Researcher: The target is a DUF7768 domain-containing protein from Helicobacter: MEEPKLICYVASPVKNILELENYTPKAWQRVMDMAESGCREVKERGYIPLSPVLLFAKVYCEEKQREEALKDGLALLAKCHCFYEVKSAYKSEGVAKEREVAIDLGLALLN

The starting design is a 75-residue minibinder: SEEEEFIERIIRDFKEVIELLRMIMKSIEDSKDDPSFDEEGREEAREIVEEHIEALEEHLEFWEELLREVEEEEN

A model of the two together, with the target as the first chain:
Amino acid sequence: MEEPKLICYVASPVKNILELENYTPKAWQRVMDMAESGCREVKERGYIPLSPVLLFAKVYCEEKQREEALKDGLALLAKCHCFYEVKSAYKSEGVAKEREVAIDLGLALLN
Amino acid sequence: SEEEEFIERIIRDFKEVIELLRMIMKSIEDSKDDPSFDEEGREEAREIVEEHIEALEEHLEFWEELLREVEEEEN
Repeated sequence: MEEPKLICYVASPVKNILELENYTPKAWQRVMDMAESGCREVKERGYIPLSPVLLFAKVYCEEKQREEALKDGLALLAKCHCFYEVKSAYKSEGVAKEREVAIDLGLALLN
Repeated sequence: SEEEEFIERIIRDFKEVIELLRMIMKSIEDSKDDPSFDEEGREEAREIVEEHIEALEEHLEFWEELLREVEEEEN
């Protein structure tokens, strides 16, 4: 029997990448690639990755949908067991806030 | 037992995440008439969410089987 796994929230930057690269299709691809890389790392460590970036990027891309995406992301974070932050040179206030919430909720920090 | 209670809490967490993802799926489906929403993007988003739900359901089955095994050992 395979060992059962826990759910790990994968936090990665979005806005900082898009603003630096002028919202080009390549900037979006970098956002998605970074989230996918984080999910691969978490999966290799034996956890089930859950990335709000991969889940929401194509659904809540408009400014008016931003508040809903934040609410849904925090609801998901509250049900996860672990937290993983994708390392990057980008300064992300969103990722920093997610980490603070993860700490307040007592999630196990993988890094 | 403490083991059974721990496993039961994990199972509840999985079910709650799956429920949240199904609500997101419904939101995606309900957006079909939104002119600001790209149809190709909507379909791609639906597929991504569905893949996550399927993965979580598969692992939920592993946790549920573990609970049954623990219950058998304690009886």

Where do they meet?

Modeller: All structures and binding outcomes here are computed, not measured. The binder's first helix runs across target Leu6, Ile7, His81, Lys79, Leu76 and Phe56. Its loop meets target Val59, and its second helix returns past target Lys58, Leu55 and Ile48 to Pro4 and Lys5.

Researcher: With that as the working design, is E16M/E44N/E65D predicted to bind more strongly?

Modeller: No, it appears to bind far more weakly. Binder Glu16 and Glu44 form salt bridges with target Lys79 and Lys58, and the neutral replacements forfeit both. Binder position 65 has no steady contact either way. Lost charge pairing is a plausible cause.

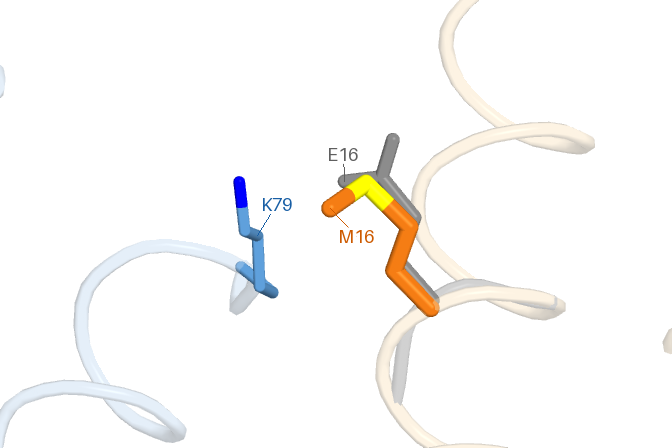
E16M beside target Lys79, with the old side chain gray, the new one orange and target residues blue. Throughout, dashed lines are the polar contacts of just the one model drawn; the discussion ignores those that don't recur across predictions.

Researcher: Claim: F37L/I48Y/W63Y is a better binder than the working design. Agree or disagree?

Modeller: Disagree; predicted binding is much worse. Binder Trp63 spans target Pro4, Lys5 and Leu6; the smaller tyrosine keeps the hydrogen bond to Lys5's backbone but packs only against Pro4. Binder Leu37 still meets target Val59, while binder Tyr48 trades target Leu55 for Leu54 and a hydrogen bond to Glu36. Reduced aromatic coverage may matter, but no mutation is isolated.

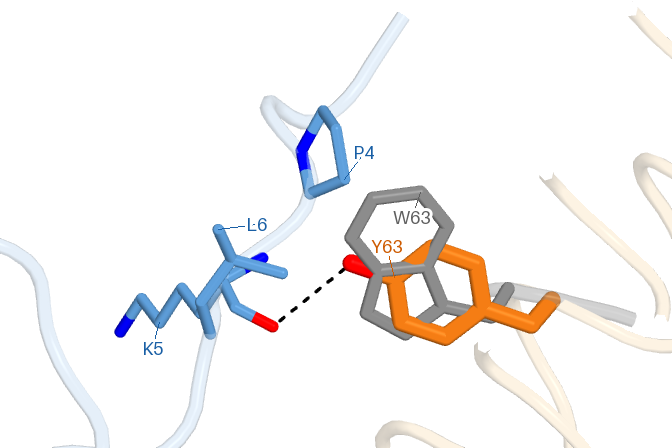
W63Y with target Pro4, Lys5 and Leu6.

Researcher: Does I10R/E16T/E44R retain less affinity than the working design?

Modeller: Yes, far less is predicted, and the candidate cannot be placed reliably. From the old contacts, I infer that it puts charge where binder Ile10 covers target Leu6, and removes the acidic partners of target Lys79 and Lys58.

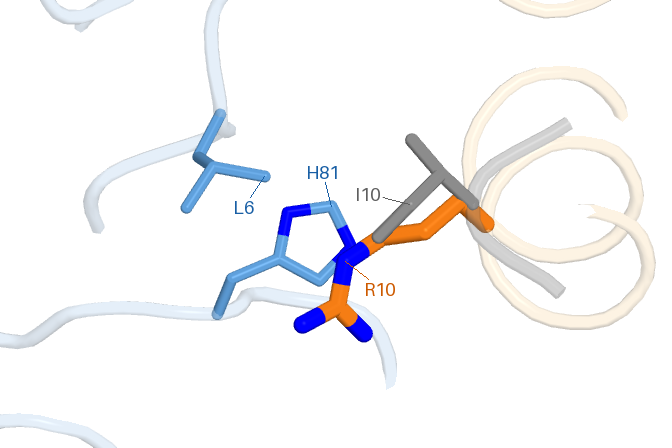
I10R with target Leu6 and His81.

Researcher: Is L21I/I24S/L66Y predicted to bind more strongly?

Modeller: No, it appears comparable. Binder Ile21 stays against target Leu55, binder Ser24 keeps target Phe56 and adds a hydrogen bond to Asp72, and binder Tyr66 sits more firmly on target Pro4. Binder Leu56 loses target Ile48, so gains and losses may cancel.

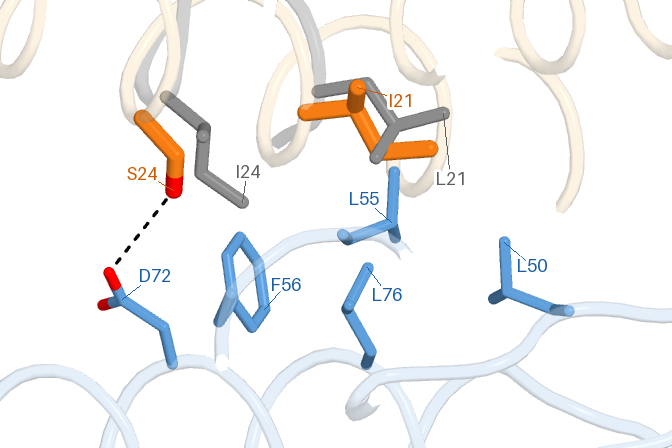
I24S/L21I with target Leu55, Phe56 and Asp72.

Researcher: Claim: I28V/L56W/E69M binds better. Agree or disagree?

Modeller: Disagree; it is modelled as far worse, with no dependable arrangement. Originally, binder Ile28 meets target Val59, binder Leu56 lies against target Ile7 and Ile48, and binder Glu69 has no steady partner. Tryptophan may be too bulky there, though that is conjecture.

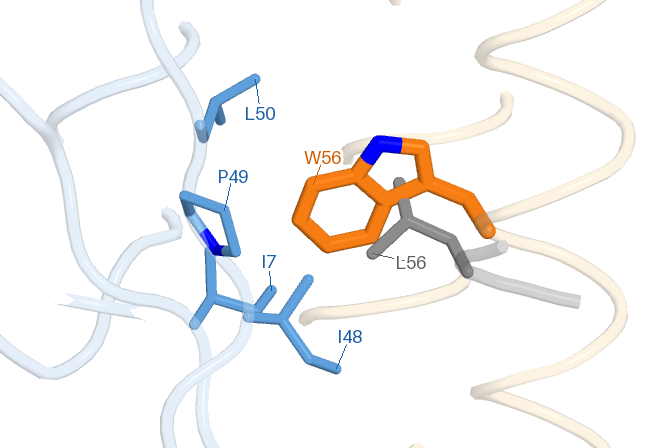
L56W with target Ile7, Ile48, Pro49 and Leu50.

Researcher: Does L20I retain less affinity?

Modeller: No, it is predicted to hold more, and becomes the working design. Both side chains rest on target Ala75 and Leu76, so the contacts don't explain the gain. Isoleucine branches nearer the backbone and may fit this hydrophobic patch more snugly.

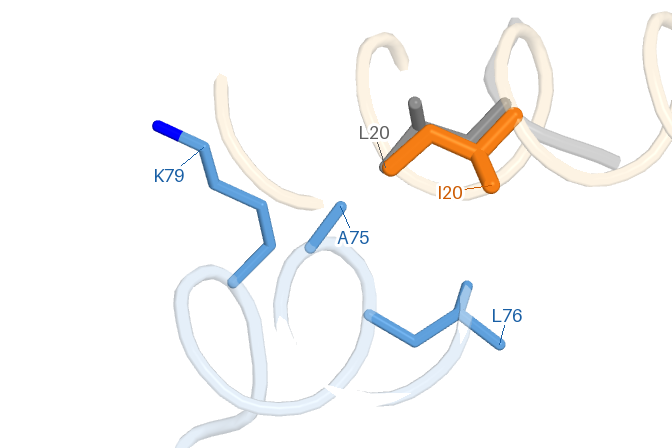
L20I with target Ala75, Leu76 and Lys79.

Researcher: Is adding D34M predicted to strengthen binding?

Modeller: No, it appears comparable. In the binder's loop, Asp34 grazes target Gln65, and methionine only brushes target Glu62, Lys64 and Gln65. Binder Ser36 gains a hydrogen bond to that Glu62 without evident benefit.

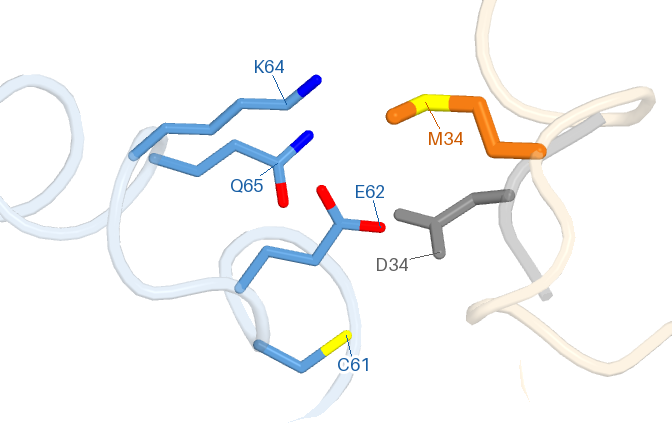
D34M with target Glu62, Lys64 and Gln65.

Researcher: Claim: E16K/I20V/I24V beats the working design. Agree or disagree?

Modeller: Disagree; computed binding is far worse. Binder Lys16 replaces the salt bridge to target Lys79 with like charges side by side, and the shorter binder Val20 loses target Ala75. Either could hurt, although binder Val24 keeps target Phe56 and adds Val59.

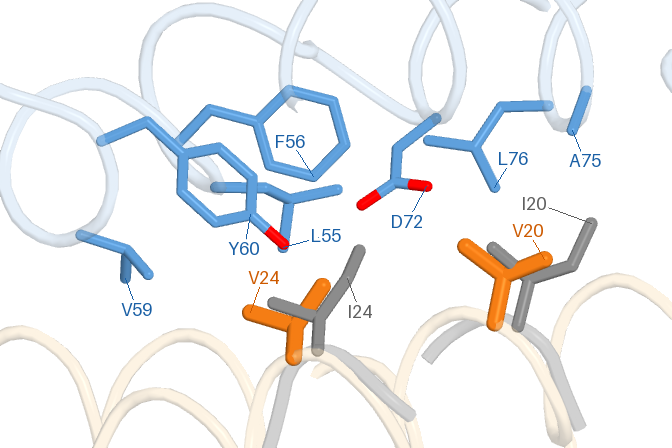
I24V/I20V with target Phe56, Val59, Ala75 and Leu76.

Researcher: Does F14W/F37Y/F62L retain less affinity?

Modeller: Yes, it is expected to retain less. Binder Trp14 extends to target Lys5 and Leu6, and binder Tyr37 hydrogen-bonds to target Val59's backbone. However, binder Leu62 loses target Glu2, binder Asp13 loses its hydrogen bond and packing with target His81, and binder Leu56 leaves target Ile48. The larger ring at 14 may displace its neighbours.

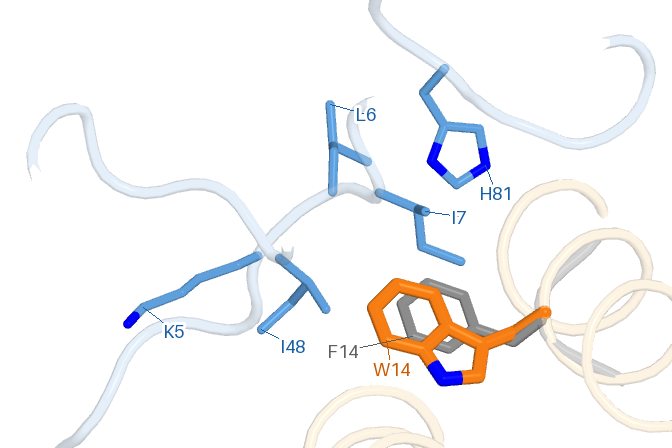
F14W with target Lys5, Leu6, Ile7, Ile48 and His81.

Researcher: Is F37L alone predicted to bind more strongly?

Modeller: No, it appears comparable. Binder Phe37 lies against target Lys58 and Val59, whereas leucine merely skims Lys58. The ring seems dispensable, suggesting that the earlier F37L/I48Y/W63Y loss comes from the other mutations.

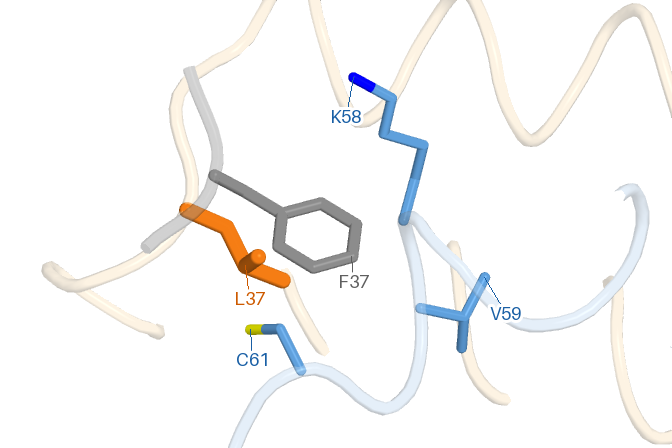
F37L with target Lys58, Val59 and Cys61.

Researcher: Claim: H59F makes a better binder. Agree or disagree?

Modeller: Disagree; it is predicted to bind far worse. Phenylalanine keeps binder His59's contacts with target Lys5 and Ile48 and adds Glu2, so contacts don't account for it. Perhaps the smaller, polar histidine better suits these partly charged surroundings.

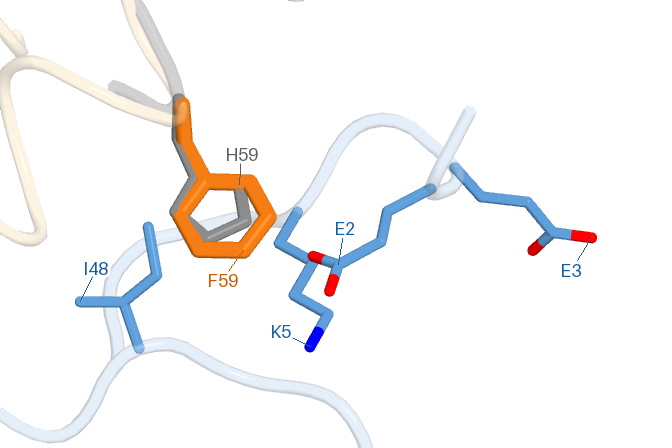
H59F with target Glu2, Lys5 and Ile48.

Researcher: Does E16D/F37V/I48A retain less affinity?

Modeller: No, it holds more in the predictions, and all three join the working design. Binder Asp16 preserves the salt bridge to target Lys79, binder Val37 keeps target Val59 but not Lys58, and binder Ala48 eases off target Leu54. Meanwhile, binder Val17, Leu21 and Ile24 gain target Leu50, Leu76 and Asp72, respectively. Together, the smaller side chains may let the first helix settle closer.

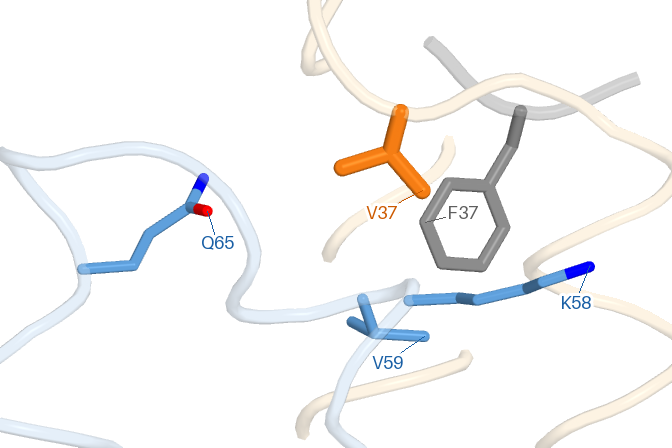
F37V with target Lys58, Val59 and Gln65.

Researcher: Is F14T/V17W/E69L predicted to bind more strongly?

Modeller: No, it appears far weaker, and its placement is uncertain. Binder Phe14 covers target Ile7, Ile48 and His81, and binder Val17 meets target Ile7, Leu50 and Lys79. Shrinking one while enlarging the other probably disrupts this largely hydrophobic cluster. Binder Glu69 only grazes target Met1 beforehand.

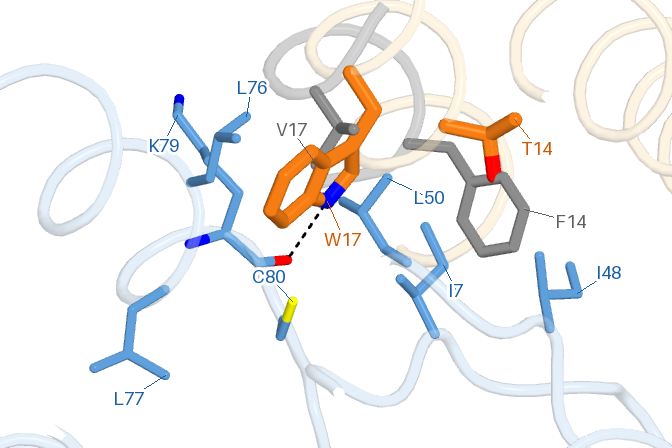
V17W/F14T with target Ile7, Ile48, Leu50 and Lys79.

Researcher: Claim: F6R/A45S/L66Y improves on the working design. Agree or disagree?

Modeller: Agree, modelled binding is better, and all three are carried forward. These positions previously make little or no contact. Now binder Arg6 forms a salt bridge with target Glu3, binder Ser45 hydrogen-bonds to target Leu55's backbone, and binder Tyr66 covers target Met1 through Pro4. That apparently outweighs some packing lost elsewhere. L66Y also appears in an earlier candidate with no net gain, so it cannot simply take the credit.

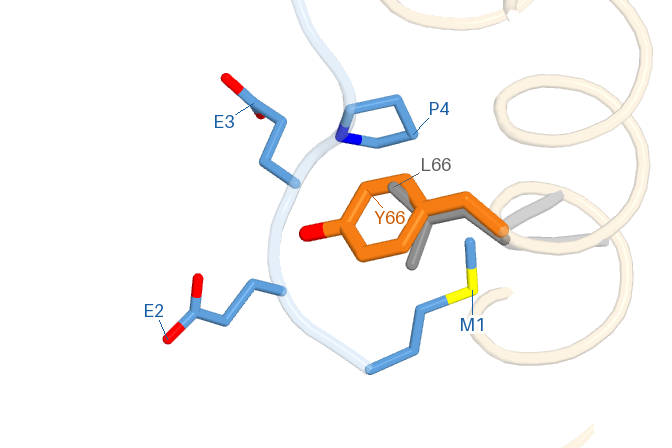
L66Y with target Met1, Glu2, Glu3 and Pro4.

Researcher: Does D13S/V17T/S27K retain less affinity?

Modeller: No, predicted affinity is about the same. Binder Ser27 only skims target Tyr60, whereas lysine forms salt bridges with target Glu68 and Asp72. Possibly offsetting that, binder Ser13 lacks the hydrogen bond to target His81, and binder Thr17 sits more loosely on target Lys79.

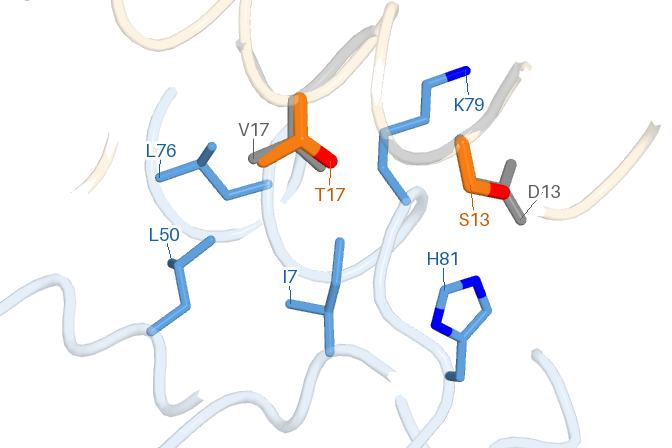
V17T/D13S with target Ile7, Lys79 and His81.

Researcher: Is V17T/M23Q/F62D predicted to bind more strongly?

Modeller: No, it appears comparable. Binder Thr17 again makes only glancing contacts, and binder position 23 has no steady partner before or after. Binder Asp62 meets target Pro4 as phenylalanine does, suggesting that a ring is unnecessary there.

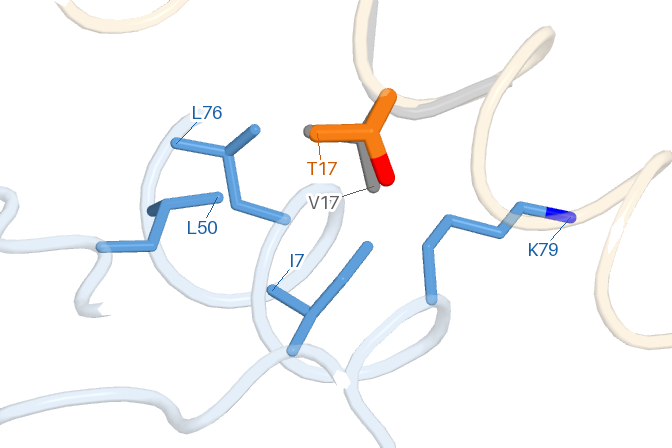
V17T with target Ile7, Leu50, Leu76 and Lys79.

Researcher: Which design is best overall?

Modeller: The one carrying F6R/E16D/L20I/F37V/A45S/I48A/L66Y, predicted to bind far better than the start, with a confidently modelled interface: SEEEERIERIIRDFKDVIEILRMIMKSIEDSKDDPSVDEEGREESREAVEEHIEALEEHLEFWEEYLREVEEEEN

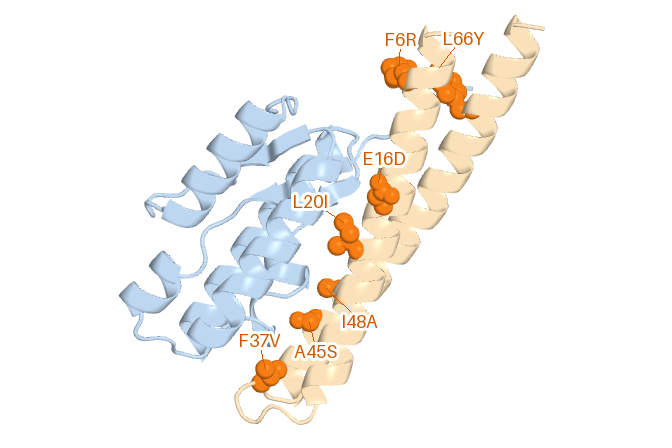
The final complex, with the target pale blue, the binder pale orange and side chains that differ from the start as orange spheres.

Researcher: What does this target want from a binder?

Modeller: The predictions favor a hydrophobic face of well-fitted side chains: binder Phe14 and Leu56 against target Ile7, binder Ile20 against target Ala75 and Leu76, and binder Trp63 and Tyr66 across the target's N-terminal residues. Around it, they favor an acid at binder 16 for target Lys79, binder Glu44 for target Lys58, and histidine at binder 59. Smaller side chains at binder 37 and 48 belong to one favorable combination, and binder Arg6 and Ser45, with their polar contacts, to another.

They disfavor phenylalanine at binder 59 and, on evidence from combined mutations only, removing those two acids or putting tryptophan at binder 14, 17 or 56. Shape and charge appear to matter more than simply adding contacts.